# Fitting an antibody to a Coraliomargarita nucleotidyltransferase domain

The target is a polymerase beta nucleotidyltransferase domain-containing protein from Coraliomargarita sinensis. The site combines a helical surface near its N-terminus with an adjacent loop, and the binder is an antibody Fv.

Target sequence: MSILDTVDAAALTEEAIRAIADRTLPHDKLVLFGSRARGDARARSDFDLAVFPQTGFADEDLIRFTDALERSSKIIYPLDTVDTRTVSPATLEKIDNEGRVWKN

Starting design: VH: EVQLQQSGPDLVKPGASVKISCKTSGYNFTDSDLHWVKQSHGKSLEWIGGIVLIIDIISYNQKFKDKATMTVDKSSSTGYMELRSLTSEDSAVYYCTRESFIPDGEDDSDYWGQGTLVTVSS VL: DIQMTQTTSSLSASLGDRVTITCSASQGIGNKLNWYQQKPDGTVKLLIYYASNLASGVPSRFSGSGSGTDYSLTISNLEPEDIATYYCQQDKFGLWTFGGGTKLEIK

This is the structural model for those sequences.
């Protein structure tokens, strides 16, 4: 399928994030939360991402993930990535209530 | 090993069309982007366009939107670029090049084809 | 549209010299800047990606720096094999723009 006249920048960004996560966080859960998960995002809103580390997670995995996100030419929106082991209970509840799972 | 093998060279008449192939091997074709670049003799590199194969997004440099058509055959891991209504200004070397979709380590190198010389003679 | 400018189109230097090639973008590109080497036979090779990362197999005498709109490629110890034309290229937003190139010659 060819989309010669239209670039869906949000769809491209989502696919890039998922592909990077599949490669750098193979066993960990990734959840979109915040305004884009709720459906009330503005055009320039951040993608708020929560990483749920699993058994075998290394701190360098998160660094590889965030470095790859930063270097990607396909990601044109601001990103905010949090490690769910270090967020407040209030933030974790927000993620649990409104989050959309992008990767298990 | 990663290889991008281009067809050609091509000698063509004004007003005709030419279709250049770029046969790839040594990597997962759909997990990369494929780009085409023009270089006229003694000039700089010009981006023609690119295809993000994982979600089938095609982007063209506006300068080439009415000149070039890029297609792929995923079953043969081959990209194609057709140039139409050829003039002497289209005489150039044309490159295909692979860009990794995921720029995060060992598999994020760009690889270039050997180039295809197209000569449009009046 | 993002325009890339390499104001020096040709540069002569001696073997062993430290050479710096510059590149400017018409707007900020967030370090999404690559450097390519094109040998006289037409062969093109990626040298630097994301402004400062050395591509696989590239000698350590090559380095990249810069941010925002201003970027540089440095060769710390010029060797005969470094005779080539050097292009910067931005890829922000999935669209590519090349600079005009800087041809490097040995005195």
């Amino acid at each position: 399928m060819s989309i010669l006249d239209t670039v869906d920048a949000a769809a491209l960004t989502e696919e890039a994030i998922r592909a990077i996560a599949d490669r750098t966080l193979p066993h960990d859960k990734l959840v979109l939360f915040g305004s884009r998960a709720r459906g009330d995002a503005r055009a320039r809103s951040d993608f708020d991402l929560a990483v749920f580390p699993q058994t075998g997670f290394a701190d360098e995995d998160l660094i590889r993930f965030t470095d790859a996100l930063e270097r990607s030419s396909k990601i044109i929106y601001p990103l905010d990535t949090v490690d769910t082991r270090t967020v407040s209970p209030a933030t974790l509840e927000k993620i649990d209530n409104e989050g959309r799972v992008w990767k298990n | 090993e990663v290889q991008l093998q281009q067809s050609g060279p091509d000698l063509v008449k004004p007003g005709a069309s030419v279709k250049i192939s770029c046969k790839t091997s040594g990597y997962n074709f759909t997990d990369s982007d494929l780009h085409w670049v023009k270089q006229s003799h003694g000039k700089s590199l010009e981006w023609i366009g690119g295809i993000v194969l994982i979600i089938d997004i095609i982007s063209y440099n506006q300068k080439f939107k009415d000149k070039a058509t890029m297609t792929v055959d995923k079953s043969s891991s081959t990209g194609y670029m057709e140039l139409r209504s050829l003039t002497s200004e289209d005489s150039a070397v044309y490159y295909c090049t692979r860009e990794s979709f995921i720029p995060d380590g060992e598999d994020d190198s760009d690889y270039w084809g050997q180039g295809t010389l197209v000569t449009v003679s009046s | 549209d993002i325009q890339m400018t390499q104001t020096t189109s040709s540069l002569s230097a001696s073997l062993g010299d430290r050479v710096t090639i510059t590149c400017s973008a018409s707007q900020g590109i967030g370090n999404k800047l690559n450097w390519y080497q094109q040998k006289p036979d037409g062969t093109v090779k990626l040298l630097i990606y994301y402004a400062s990362n050395l591509a696989s197999g590239v000698p350590s005498r090559f380095s990249g720096s810069g941010s925002g709109t201003d970027y540089s490629l440095t060769i710390s110890n010029l060797e005969p094999e470094d005779i080539a034309t050097y292009y910067c290229q931005q890829d922000k937003f999935g669209l590519w723009t090349f600079g005009g190139g800087t041809k490097l010659e040995i005195k």

All structures and binding outcomes here are computed, and none is measured. Binder residues are marked HC (heavy chain) or LC (light chain), and unmarked residues belong to the target. Numbering is sequential along each chain rather than by an antibody scheme. Each step modifies the best design so far, called the working design.

## The heavy-chain loops and CDR-L1

Step 1 makes the replacements HC V52->A, HC I55->T, HC F101->I and HC D107->S. HC I55 rests on L12 and E15, and HC F101 lies across E15, A16, A19 and K74. HC V52 only grazes L12 and K74, as HC D107 does R23. Relative to the working design, predicted binding deteriorates. The variant has no reliably placed complex. All four side chains shrink, so lost packing is a plausible cause.

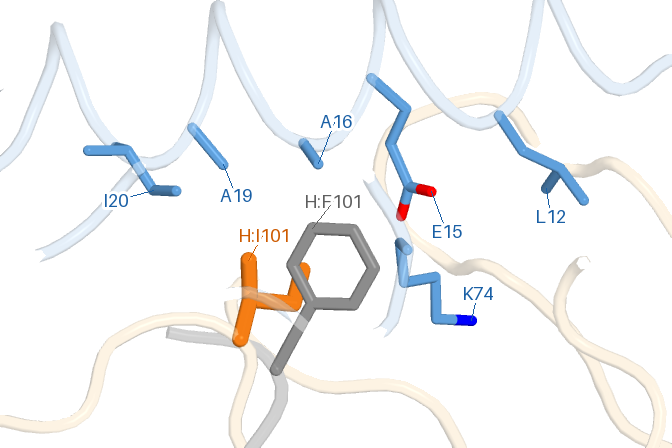
HC F101->I near L12, E15, A16, A19 and K74, with the old side chain gray, the new one orange and target residues blue. These views use one predicted model apiece and draw its polar contacts as dashes; some don't hold up in repeat predictions, and the text doesn't count them.

Step 2 pairs HC I102->D with LC K32->M. HC I102 sits against A19, I20 and R23, while LC K32 hydrogen-bonds to the S72 backbone. Following these replacements, the target is expected to be bound worse than by the working design. No dependable pose emerges. Aspartate may suit that largely nonpolar patch poorly, and methionine's side chain cannot donate the hydrogen bond.

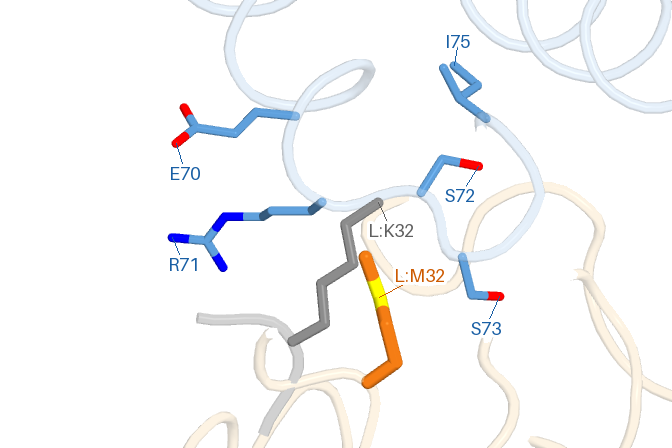
LC K32->M beside R71, S72, S73 and I75.

Step 3 alters the same packing and hydrogen-bonding residues with HC I102->L and LC K32->S. Modelled binding strength seems lower than for the working design. The pose is again unresolved. Leucine's different branching may fit less well, or serine may fall short of the target loop.

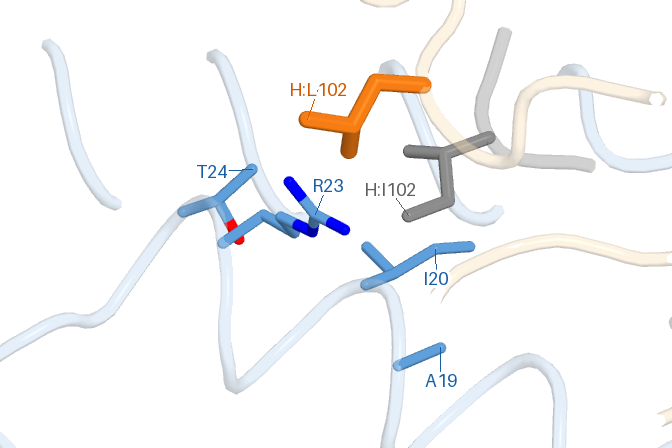
HC I102->L among A19, I20, R23 and T24.

## CDR-L3 and the target's N-terminal end

Step 4 makes LC K92->I and LC F93->L. The lysine has no lasting target contact, and the phenylalanine leans on I76. Edited this way, the binder is predicted to bind more strongly, and it becomes the working design.

LC I92 now touches I3. LC L93 nestles among I3, V7, A9, L12, K74 and I76, and its backbone hydrogen-bonds to that of S73. Elsewhere, HC V52 settles onto L12 and LC Y50 bonds to the E70 backbone. Aliphatic side chains appear to fit this mostly hydrophobic surface better than a charge and a rigid ring, though their separate contributions are unknown.

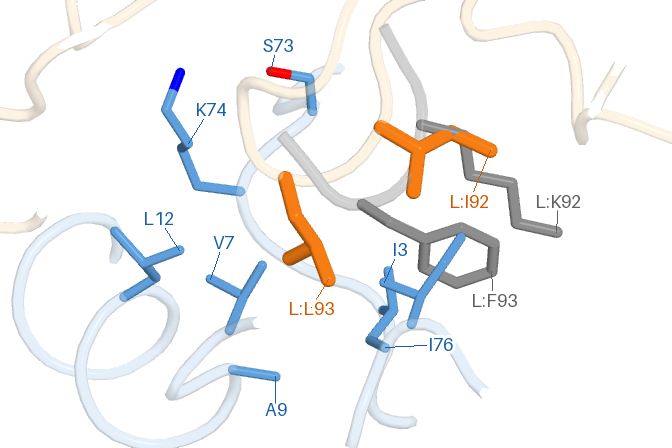
LC F93->L and LC K92->I with I3, V7, A9, L12, S73 and I76.

## The helix face and the loop around K74

Step 5 makes HC I54->F in CDR-H2 and HC F101->L in CDR-H3. The isoleucine touches E15, and the outgoing phenylalanine covers E15, A16, A19 and K74. On this prediction, the pair would make binding stronger, and both are kept.

The pose shifts. HC F54 takes over E15, A16 and A19, while HC L101 lies against I20 and R23. HC D31 gains packing and a salt bridge with R23, and HC V52 trades L12 for K74. HC I55 loses A11, and HC I102 loses A19. The small alanines probably leave room for a ring, and supplying it from CDR-H2 may free CDR-H3 to sit farther along the helix.

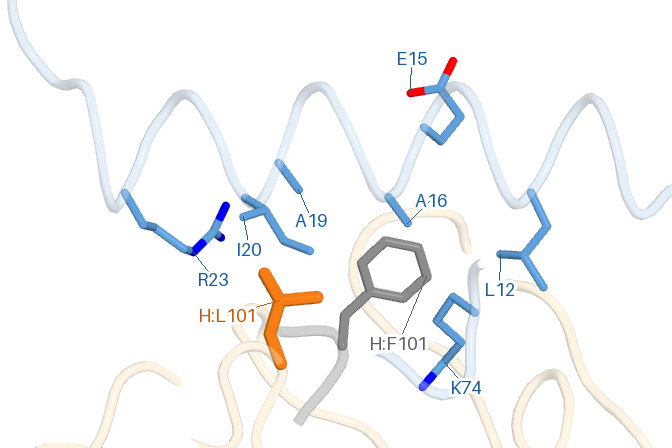
HC F101->L with E15, A16, A19, I20, R23 and K74.

Step 6 combines HC D31->E, HC V52->A, LC Y50->L and LC L95->P. HC D31 pairs with R23, HC V52 touches K74, LC Y50 engages R71 and the E70 backbone, and LC L95 meets I3. If these replacements are made, predicted binding is likely to be far poorer. There is no trustworthy pose to inspect. Leucine lacks tyrosine's hydroxyl, alanine offers less surface and proline may distort CDR-L3, but no single cause can be assigned.

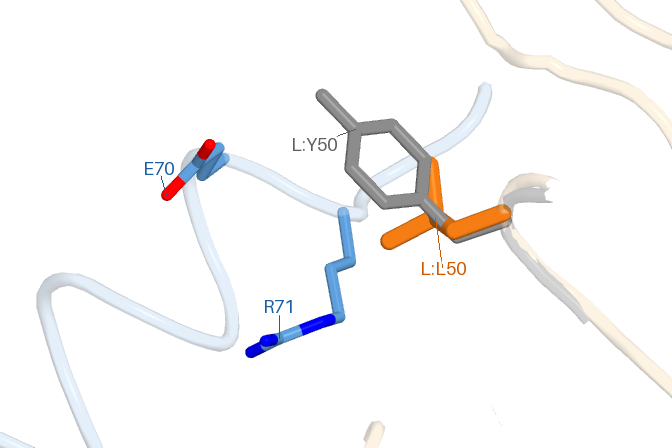
LC Y50->L beside E70 and R71.

Step 7 makes HC L101->N and LC L95->W. The first leucine contacts I20 and R23, the second I3. Relative to the working design, computed binding deteriorates sharply. HC N101 hydrogen-bonds to K74 instead of packing against the helix, and HC F54 loses A16, while LC W95 still reaches I3. The new bond probably fails to repay the lost nonpolar contact, although tryptophan's bulk may also matter.

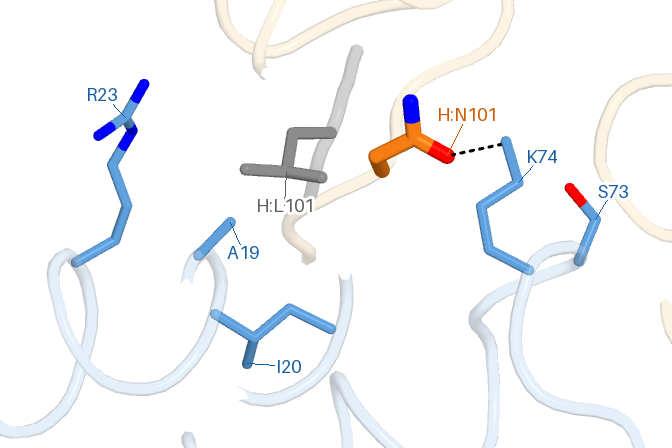
HC L101->N with A19, I20, R23, S73 and K74.

## The light chain along E70 to S73

Step 8 makes LC N31->K and LC K32->H in CDR-L1. LC N31 has no stable partner on the target, whereas LC K32 touches S73 and hydrogen-bonds to the backbones of S72 and I75. Following this change, the target is predicted to be bound better than by the working design, so both replacements carry forward.

LC H32 lies against S72 and S73, and LC D91 gains a backbone hydrogen bond to S73. LC K31 remains unengaged. The former lysine's bonds disappear, as do the bond from HC E99 to S73 and the contact of HC P103 with R71. A compact ring may fit this loop more closely, but such mixed changes explain the gain only partly.

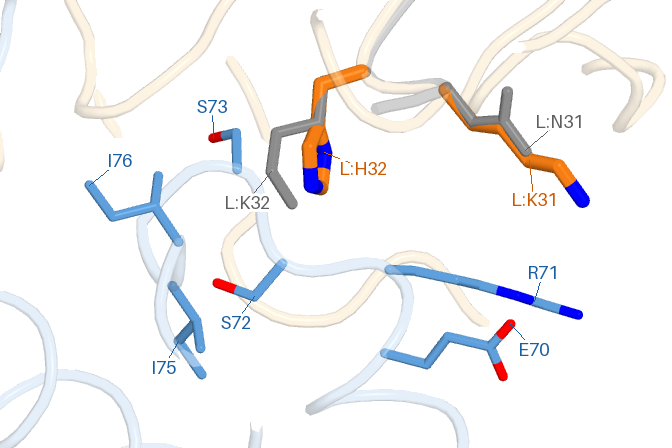
LC K32->H and LC N31->K with S72, S73, I75 and I76.

Step 9 makes HC G105->P and LC N53->K. The glycine makes no consistent contact, and the asparagine, in CDR-L2, brushes R71. Predicted binding strength seems lower than for the working design. LC K53 presses against R71, bringing positive charges together, and HC I102 loses A68, although HC E99 regains its bond to S73. Repulsion is a likely cause, and proline may also constrain CDR-H3.

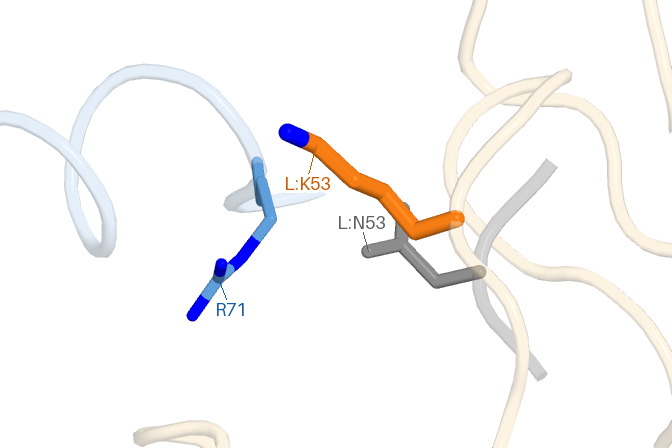
LC N53->K beside R71.

## CDR-H2 and the acidic partners of K74

Step 10 combines HC T30->A, HC I55->L, HC E99->W and LC G94->Y. HC I55 contacts L12 and E15, and HC E99 forms a salt bridge with K74. HC T30 skims R23, and LC G94 skims K74. With these replacements, the binder is expected to bind far less strongly. Its placement is uncertain, but two large aromatics near K74 could crowd the lysine while depriving it of a countercharge.

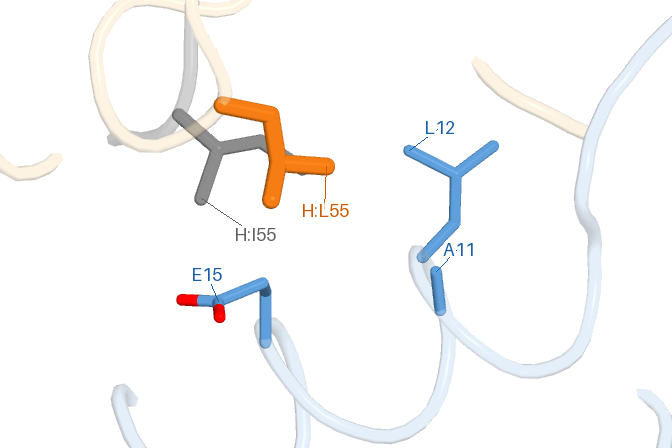
HC I55->L near A11, L12 and E15.

Step 11 makes HC D33->W, HC I55->H, LC Q27->W and LC I92->S. HC D33 supplies the other salt bridge to K74, HC I55 rests on L12 and E15, and LC I92 touches I3. LC Q27 has no regular contact. On this prediction, the set would make binding much weaker. No clear pose is found. Losing the acid and making two hydrophobic contacts more polar could each contribute.

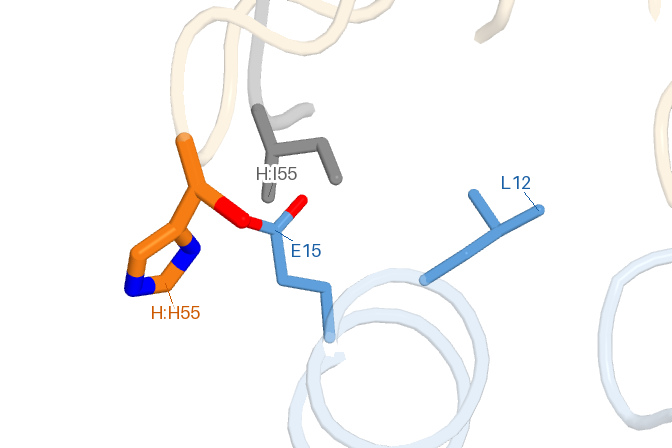
HC I55->H beside L12 and E15.

Step 12 makes HC V52->I, HC I55->V, HC I57->L and LC N53->Q. HC V52 meets K74, and HC I55 meets L12 and E15. HC I57 has only glancing contact with V7 and L12, as LC N53 has with R71. If these replacements are made, modelled binding is likely to be better, and all four enter the working design.

HC I52 reaches both L12 and K74, while HC V55 retains only E15. HC L57 and LC Q53 stay peripheral. LC Y50 adds a hydrogen bond to E70, and LC L95 picks up T6. The gain may come from redistributing nonpolar bulk around L12, from the closer light-chain fit, or both.

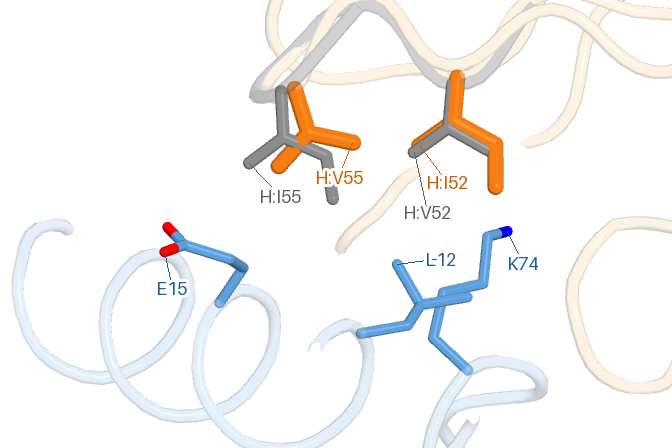
HC I55->V and HC V52->I with L12, E15 and K74.

Step 13 makes HC E99->Q and HC D108->N in CDR-H3. HC E99 pairs with K74, while HC D108 has no persistent contact. Relative to the working design, predicted binding is essentially unchanged, and the pair is not adopted. HC Q99 only grazes S73 and K74. This salt bridge therefore seems dispensable here, perhaps because HC D33 remains to balance the lysine.

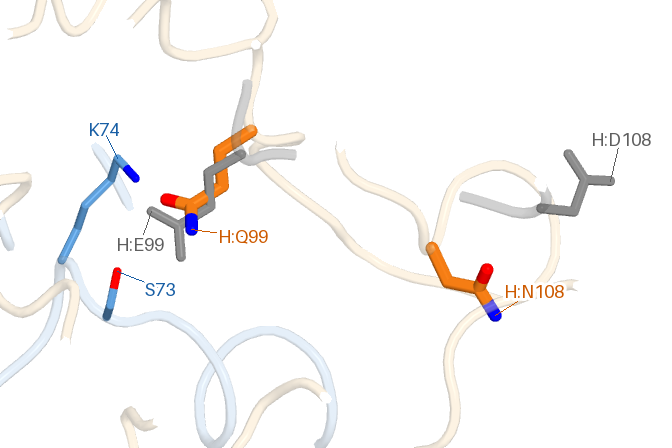
HC E99->Q and HC D108->N with S73 and K74.

## The aromatic contacts

Step 14 makes HC D31->E and LC Y50->R. HC D31 lies against R23 in a salt bridge. LC Y50 covers E70 and R71 and hydrogen-bonds to both the side chain and backbone of E70. Following these replacements, the target is expected to be bound worse than by the working design.

HC E31 preserves the R23 interactions, but LC R50 keeps only the backbone bond. LC I92 loses I3, and LC L95 loses T6 and V7, while CDR-H3 gains contacts with T24, A68 and S73. The tyrosine replacement is the likelier cause, since it removes a ring and puts positive charge near R71, but it is not tested alone.

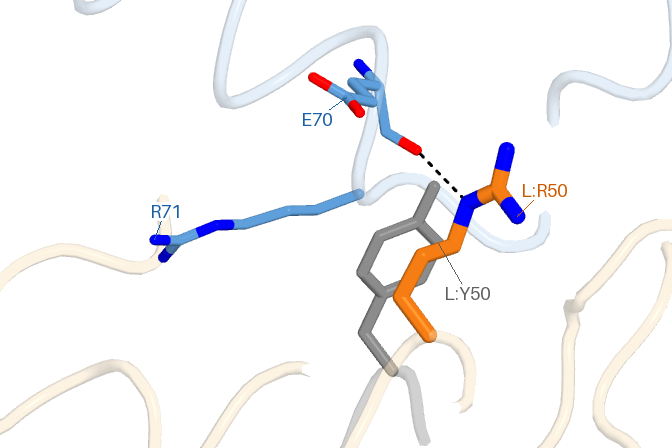
LC Y50->R beside E70 and R71.

Step 15 makes HC F54->I and LC G94->S. The phenylalanine spans E15, A16 and A19, and the glycine scarcely reaches K74. Computed binding strength seems about level with the working design, which stays as it is.

HC I54 gives up A16, while LC S94 hydrogen-bonds to S73 and K74. HC E99 also bonds to S73, but that serine loses its contact with LC H32 and its bond to LC D91, and LC L95 loses T6. Gains and losses may cancel, or the ring may simply contribute little.

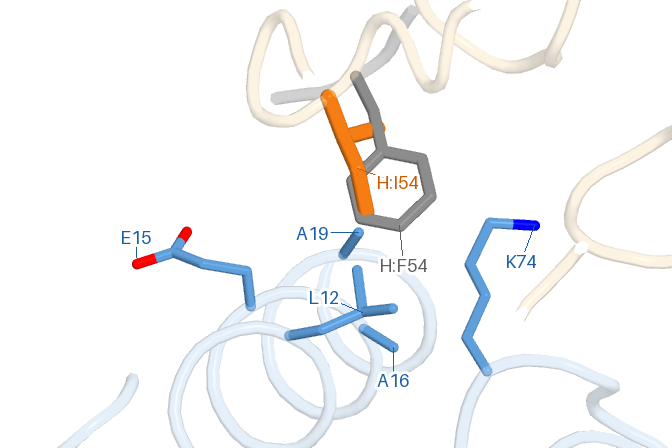
HC F54->I with L12, E15, A16 and A19.

## The whole interface

The best design is the one from step 12, which also carries the replacements of steps 4, 5 and 8. It is predicted to bind far better than the starting design, with a well-defined modelled interface.

Final design: VH: EVQLQQSGPDLVKPGASVKISCKTSGYNFTDSDLHWVKQSHGKSLEWIGGIILFVDLISYNQKFKDKATMTVDKSSSTGYMELRSLTSEDSAVYYCTRESLIPDGEDDSDYWGQGTLVTVSS VL: DIQMTQTTSSLSASLGDRVTITCSASQGIGKHLNWYQQKPDGTVKLLIYYASQLASGVPSRFSGSGSGTDYSLTISNLEPEDIATYYCQQDILGLWTFGGGTKLEIK

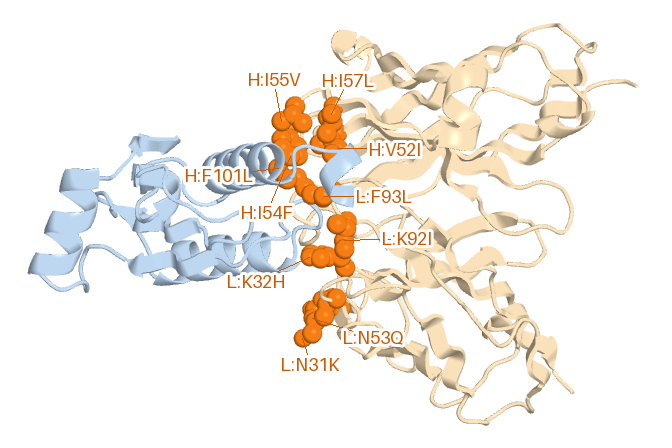
The final complex, with the target pale blue, the binder pale orange and side chains that differ from the start as orange spheres.

The predictions favor nonpolar coverage of two target surfaces. Aliphatic side chains at LC 92, LC 93 and LC 95 cover the patch around I3, V7, L12 and I76, with LC L93 at its center. Along the helix from L12 to R23, they favor HC I52, HC V55, HC L101 and HC I102, plus a hydrophobic residue at HC 54 that may not need to be aromatic.

Around these surfaces, the favored design has acids at HC 31 for R23 and HC 33 for K74, histidine at LC 32 against S72 and S73, and tyrosine at LC 50 for E70 and R71. HC 99 appears to tolerate a neutral amide.

The predictions argue against positive charge beside R71, bulky aromatics crowding K74, and small or polar residues at the main hydrophobic contacts. Because every step changes several residues, these preferences are better supported as combinations than as rules for single positions.